The starting design is a 90-residue minibinder that lays its β-sheet and adjoining loops against a helix of the target, a Nocardia polyketide cyclase/dehydrase/lipid transport protein.

Target: MTQVRSSVSRLVNAPRAEVWAAVSDPGRMAEWIATHDHWIGHTPRSLEAGAKVRAQVTMFSMVGTIEMTVADCRAPKTLQLTGVGIAGTHLTYTLTLSSEDTAESLVTLETCLGGAALRDADAAIIERATTMEAKRSLRRLADGFAVAPRP

Starting design: MREEYKLTRVYELSDGTPLDLETARADVGDGRLEFDVENEERMIYMRVNLRTGSVEVYPFGKSPEAVERQAEDLKRIAREAVRDFLEEFA

Backbone model:
Amino acid sequence: MTQVRSSVSRLVNAPRAEVWAAVSDPGRMAEWIATHDHWIGHTPRSLEAGAKVRAQVTMFSMVGTIEMTVADCRAPKTLQLTGVGIAGTHLTYTLTLSSEDTAESLVTLETCLGGAALRDADAAIIERATTMEAKRSLRRLADGFAVAPRP
Amino acid sequence: MREEYKLTRVYELSDGTPLDLETARADVGDGRLEFDVENEERMIYMRVNLRTGSVEVYPFGKSPEAVERQAEDLKRIAREAVRDFLEEFA
């Protein structure tokens, strides 16, 4: 089975608890996730394990619907979503937070894409798109904490 | 094997719009260089074949049609990025 894997990390100038509050809040996902357009149907109240969500997304310049299940949510460290997206593509997002010190957090976003639809695609191009989308998302997340000066 | 290099540059389209480069990737076995360039509105992946000079441009994100209109600017930027890479690392 063809797979595309991407791993992107970024230092965020905020304590892990503050970063976790931002990334675990479904209402804030449009602020930082580069591919997220809006939730479809009921907006989730929380991202507890087992929760199911649907969103309209723009990925690889294509608009589509993804359906995801929260596979893991272990505050304040790990959020993992799995599901089926554009063209029947299987996808897993794993967000991991670690503290570098009391004022900084390392955020890692790992993406795994798979499925029969990827057999006809150039995997290197999809990997670069996925990586660039993830880098932009983490930059937006980090910029949300850089708006105000930190001592 | 592909290797990443830190190459920080800002390039300009003919209209003055900036595009930021932070890294380059080299695949020496394939004779290929790759560049990710971006600004607030655009994410663009470029591949350059060093033997032929051909440039492939792949727009990602919301405005792929703007990339088509600026194809010659992007090819120029790709050639500039190759020159900068070779001056720094060759």
């Amino acid at each position: 089975m063809t797979q595309v894997r991407s791993s992107v990390s970024r230092l965020v100038n905020a304590p892990r608890a503050e970063v976790w509050a931002a990334v675990s809040d479904p209402g804030r996902m449009a602020e930082w996730i580069a591919t997220h357009d809006h939730w479809i149907g009921h907006t989730p109240r929380s991202l507890e394990a087992g929760a199911k969500v649907r969103a309209q997304v723009t990925m690889f310049s294509m608009v589509g619907t993804i359906e995801m299940t929260v596979a893991d949510c272990r505050a304040p460290k790990t959020l993992q979503l799995t599901g089926v997206g554009i063209a029947g593509t299987h996808l897993t997002y794993t967000l991991t937070l670690s503290s570098e010190d009391t004022a900084e957090s390392l955020v890692t976003l790992e993406t795994c894409l798979g499925g029969a639809a990827l057999r006809d695609a150039d995997a290197a191009i999809i990997e670069r798109a996925t990586t660039m989308e993830a880098k932009r998302s983490l930059r937006r997340l980090a910029d949300g904490f850089a708006v105000a000066p930190r001592p | 094997m592909r290797e990443e290099y830190k190459l920080t540059r800002v390039y300009e389209l003919s209209d003055g719009t900036p595009l930021d480069l932070e890294t380059a990737r080299a695949d020496v076995g394939d004779g290929r260089l790759e560049f990710d360039v971006e600004n607030e509105e655009r994410m663009i992946y470029m591949r350059v074949n060093l033997r032929t000079g051909s440039v492939e441009v792949y727009p990602f994100g919301k405005s792929p049609e703007a990339v088509e209109r600026q194809a010659e600017d992007l090819k120029r930027i790709a050639r500039e990025a190759v020159r900068d890479f070779l001056e720094e690392f060759a």

The binder's Met43, Tyr45, Tyr58 and Phe60 cover a patch around the target's Ile125, Ala129 and Met132. Nearby, binder Asp36 pairs with target Arg128, Glu38 with Arg136 and Arg139, and Arg47 with Asp122. However plausible they seem, all structures and binding effects here are computed, not measured. Mutations are always in the binder, and the parent is the best design so far.

What happens with glutamine in place of Glu38 and phenylalanine in place of Tyr58? The pair is predicted to weaken binding. Neutral Gln38 trades salt bridges to the target's Arg136 and Arg139 for a hydrogen bond to Arg136, while Phe58 still rests on Ile125. Elsewhere, binder Tyr45 leaves Ile125 and Arg47 loses Asp122. The missing charge is a plausible cause, and the parent stays.

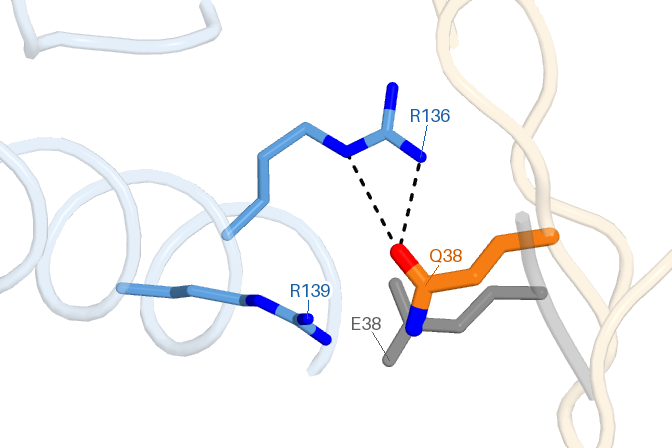
Glutamine in place of Glu38 beside target Arg136 and Arg139, with the old side chain gray, the new one orange and target residues blue. These views use one predicted model apiece and draw its polar contacts as dashes; the discussion ignores those that don't recur across predictions.

How about alanine in place of Val37 and tyrosine in place of Phe60? This design is predicted to impair binding severely, and it finds no reliable pose. Val37 only grazes the target's Met132, but Phe60 nestles among Ile125, Arg128, Ala129 and Met132, where an added hydroxyl may be hard to accommodate. Neither mutation is kept.

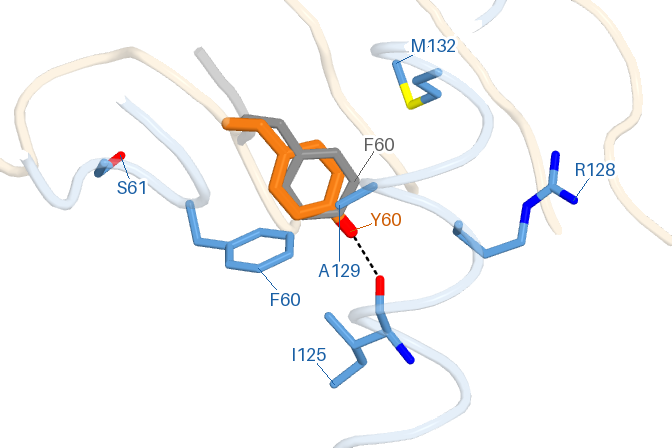
Tyrosine in place of binder Phe60, with target Ile125, Arg128, Ala129 and Met132.

What of glutamine in place of both Asn39 and Tyr45? Together they are predicted to diminish binding greatly, leaving the binder's placement uncertain. Asn39 reaches the target's Arg136 through its backbone, which glutamine also has. Tyr45 lays its ring on Ile125 and Arg128, so losing that broad surface seems the likelier cost. The parent is unchanged.

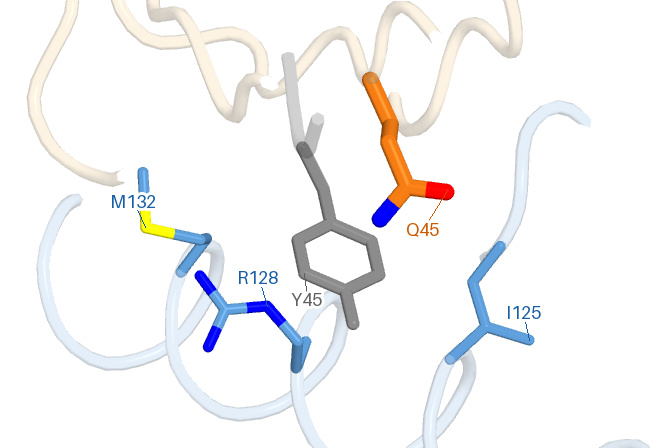
Glutamine in place of Tyr45, near target Ile125, Arg128 and Met132.

And glutamate in place of Tyr45, with phenylalanine in place of Tyr58? These are predicted to weaken binding sharply, with no dependable pose. Both tyrosines lean on the target's Ile125. Although glutamate might pair with Arg128, it probably makes a poor cover for a greasy isoleucine. Both tyrosines stay.

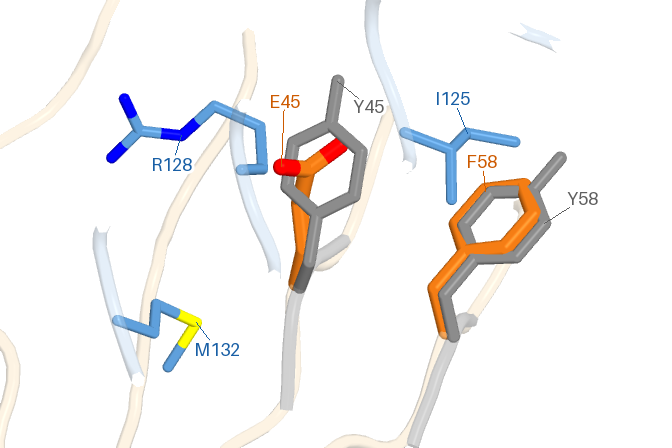
Glutamate in place of Tyr45 and phenylalanine in place of Tyr58, overlaid on the parent's pose near target Ile125, Arg128 and Met132.

What follows from alanine in place of Arg42 and asparagine in place of Arg47? The combination is predicted to impair binding heavily and is dropped. No trustworthy pose emerges. Arg42 bonds to the target's Arg136 through its backbone, whereas Arg47 needs its charged side chain for the salt bridge to Asp122, which short, neutral asparagine cannot form.

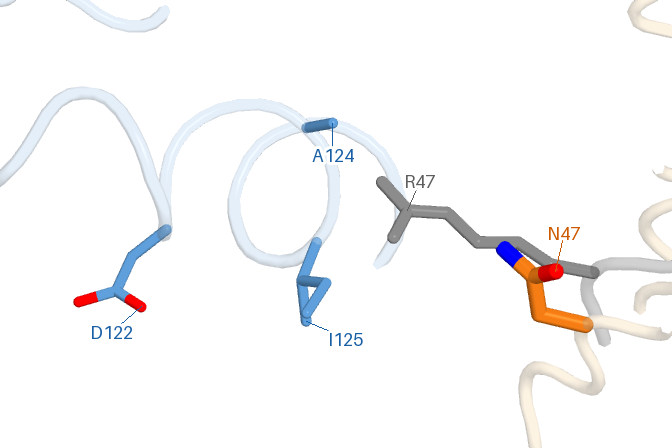
Asparagine in place of Arg47, near target Asp122, Ala124 and Ile125.

How does the binder fare with leucine in place of Phe60 and arginine in place of Lys62? This design is predicted to strengthen binding and becomes the parent. Leu60 gives up the target's Ile125 but keeps Arg128, Ala129 and Met132. Where Lys62 has no lasting contact, Arg62 forms a salt bridge with target Asp37, hydrogen-bonds to the Ala34 backbone and to Thr58, and also packs against Thr58. Arginine's broad guanidinium group suits such a polar site and may explain the gain, though neither mutation is tested alone.

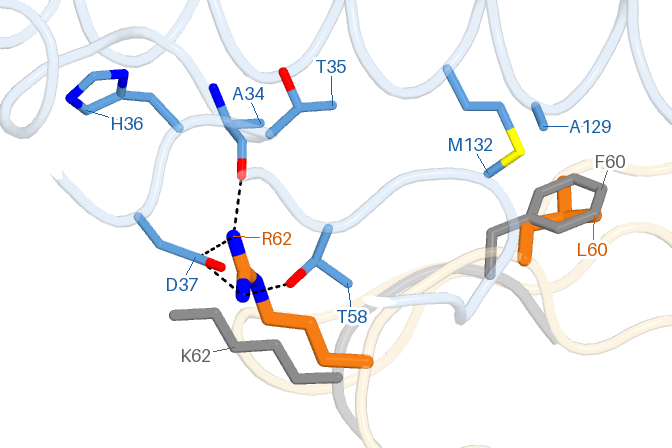
Leucine in place of Phe60 and arginine in place of Lys62, with target Ala34, Asp37, Thr58, Ala129 and Met132.

What about lysine in place of Glu38 and leucine in place of Glu40? They are predicted to diminish binding drastically, and the pose becomes doubtful. Glu38 pairs with the target's Arg136 and Arg139, which would probably repel lysine. Glu40 bonds to Arg136 through its backbone, but its charge may help too. Both glutamates remain.

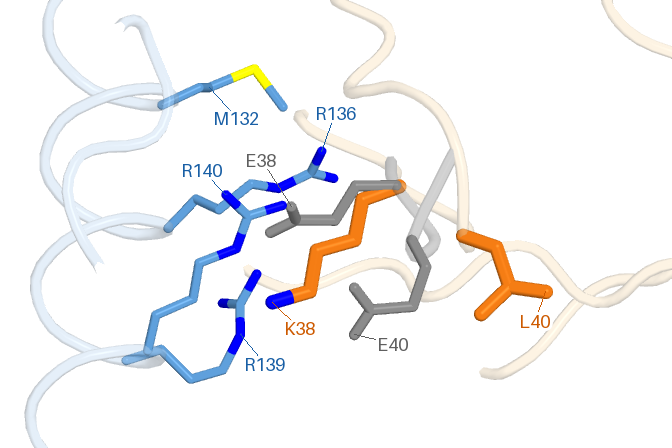
Lysine in place of Glu38 and leucine in place of Glu40, overlaid on the parent's pose near target Arg136 and Arg139.

What comes of valine in place of Ala24 and histidine in place of Ser63? The pair is predicted to improve binding, and both carry forward. Ala24 makes no consistent contact, but the larger valine reaches the target's Arg128, perhaps adding useful packing. Neither residue at position 63 holds on to the target, and binder Leu60 slips off Met132, so the contacts explain the gain only partly.

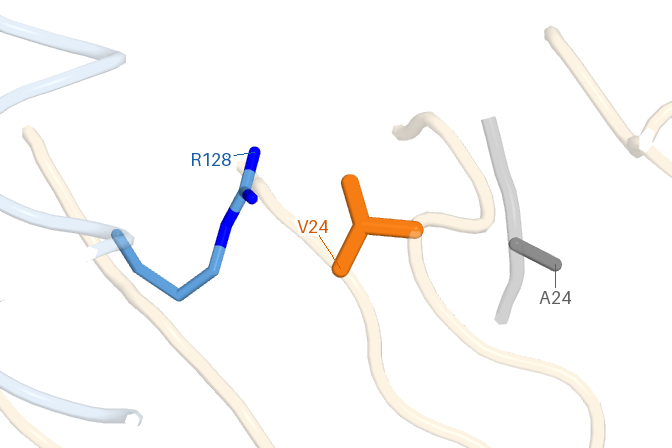
Valine in place of Ala24 beside target Arg128, with the old binder overlaid on the new pose.

How do arginine in place of Glu38 and isoleucine in place of Glu40 do? This design is predicted to weaken binding greatly and is set aside, its pose unresolved. In the parent, Glu40 merely brushes the target's Arg136 and Arg139, while Glu38 forms salt bridges with them and rests on Met132. Reversing its charge again probably sets like against like.

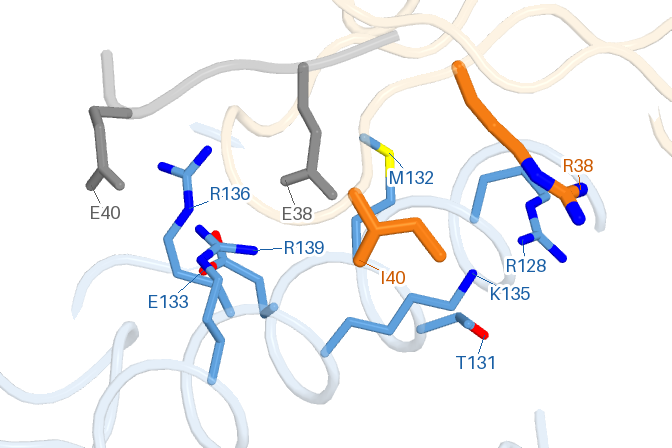
Arginine in place of Glu38 and isoleucine in place of Glu40, overlaid on the parent's pose near target Met132, Arg136 and Arg139.

What about asparagine in place of Asp36 and valine in place of Pro59? These are predicted to impair binding markedly, with no credible placement. Asp36 packs against the target's Met132 and pairs with Arg128; asparagine preserves its shape but not its charge. Pro59 hardly meets target Ser61, yet may shape the loop that follows. The parent stands.

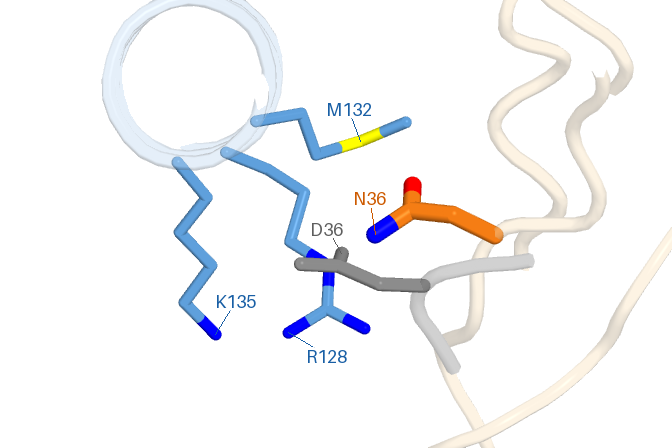
Asparagine in place of Asp36, near target Arg128, Met132 and Lys135.

And arginine in place of Glu40, with lysine in place of Arg42? The mutations are predicted to diminish binding steeply and are discarded. The contacts say little about why: Lys42 keeps the backbone bond to the target's Arg136, and Arg40 skims Arg136 where Glu40 skims both it and Arg139. Added positive charge near these arginines may be responsible.

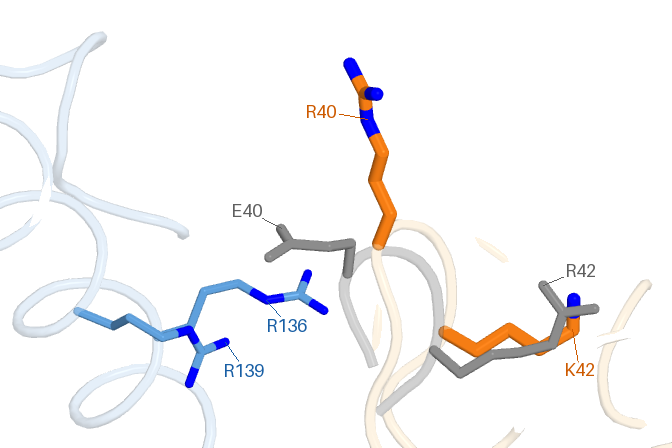
Arginine in place of Glu40 and lysine in place of Arg42, beside target Arg136 and Arg139.

What happens with glutamine in place of Tyr45 and lysine in place of Arg47? This pairing is predicted to weaken binding severely and yields no convincing pose. Lysine retains the charge that meets the target's Asp122, though with less reach. Glutamine again removes the ring from Ile125 and Arg128, the likelier problem. Neither is adopted.

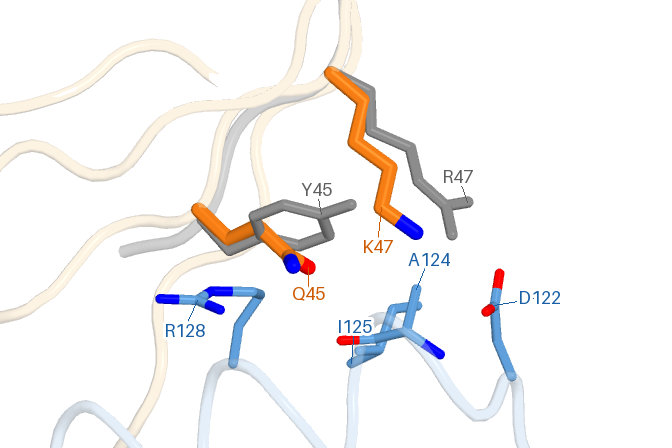
Glutamine in place of Tyr45 and lysine in place of Arg47, overlaid on the parent's pose near target Asp122, Ile125 and Arg128.

How about leucine in place of Met43 and tyrosine in place of Leu60? They are predicted to impair binding greatly, leaving the pose in doubt and the parent in place. Flexible Met43 lies along the target's Met132, Glu133 and Arg136, where branched leucine may fit less well. Leu60 sits on Arg128 and Ala129, and tyrosine may again be too large or polar there.

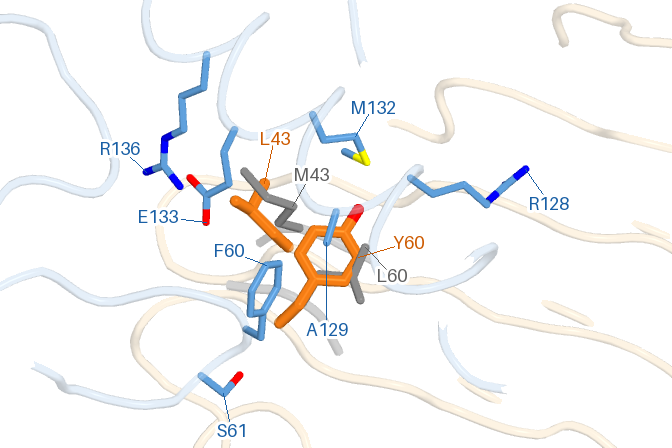
Leucine in place of Met43 and tyrosine in place of Leu60, with target Arg128, Ala129, Met132, Glu133 and Arg136.

What of glutamate in place of Asp36 and arginine in place of Tyr45? The design is predicted to diminish binding sharply, without a settled pose, and is not kept. Glutamate retains the charge with which Asp36 meets the target's Arg128, but is longer. Arg45 removes the ring from Ile125 and would bring positive charge close to Arg128, both plausible costs.

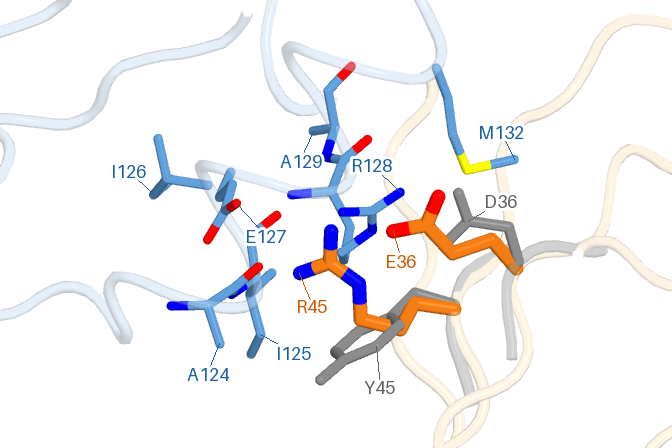
Glutamate in place of Asp36 and arginine in place of Tyr45, overlaid on the parent's pose near target Ile125, Arg128 and Met132.

What results from leucine in place of Arg42 and histidine in place of Tyr58? This design is predicted to boost binding, and both mutations are kept. Leu42 retains the backbone bond to the target's Arg136, His58 still packs on Ile125, and binder Leu60 regains Met132. Shedding positive charge near Arg136 may help, although the design with alanine at 42 fares poorly, perhaps because it also loses Arg47.

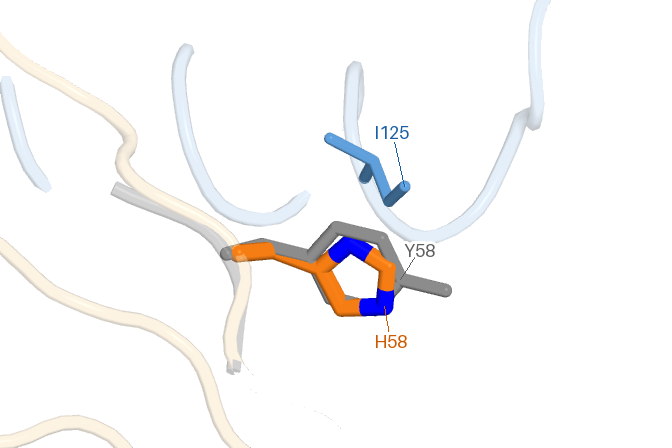
Histidine in place of Tyr58, beside target Ile125.

That design is the best overall, predicted to strengthen binding greatly over the start, with a confidently modelled interface. It carries Val24, Leu42, His58, Leu60, Arg62 and His63, although Val24 no longer shows a steady contact.

Final design: MREEYKLTRVYELSDGTPLDLETVRADVGDGRLEFDVENEELMIYMRVNLRTGSVEVHPLGRHPEAVERQAEDLKRIAREAVRDFLEEFA

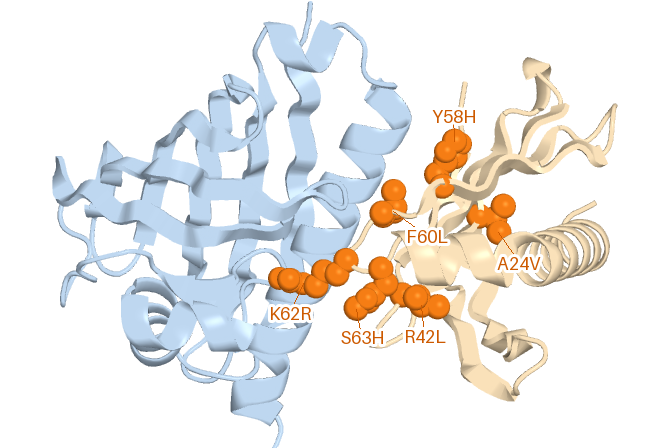
The final complex, target pale blue and binder pale orange, with side chains that differ from the start as orange spheres.

What, then, does this target want? The predictions favor covering its Ile125, Ala129 and Met132 patch with the binder's Tyr45, Met43, a ring at 58 and leucine at 60. They favor matching charges around that patch: binder Asp36 against target Arg128, Glu38 against Arg136 and Arg139, and Arg47 against Asp122. Binder Arg62 extends the interface to the target's Ala34, Asp37 and Thr58, while the backbone at 39, 40 and 42 holds Arg136. They disfavor positive charge at 38 or 40, neutral amides at 36, 38 or 47, tyrosine at 60, and flexible polar side chains at 45. Because every mutation comes with a partner, these preferences remain inferences.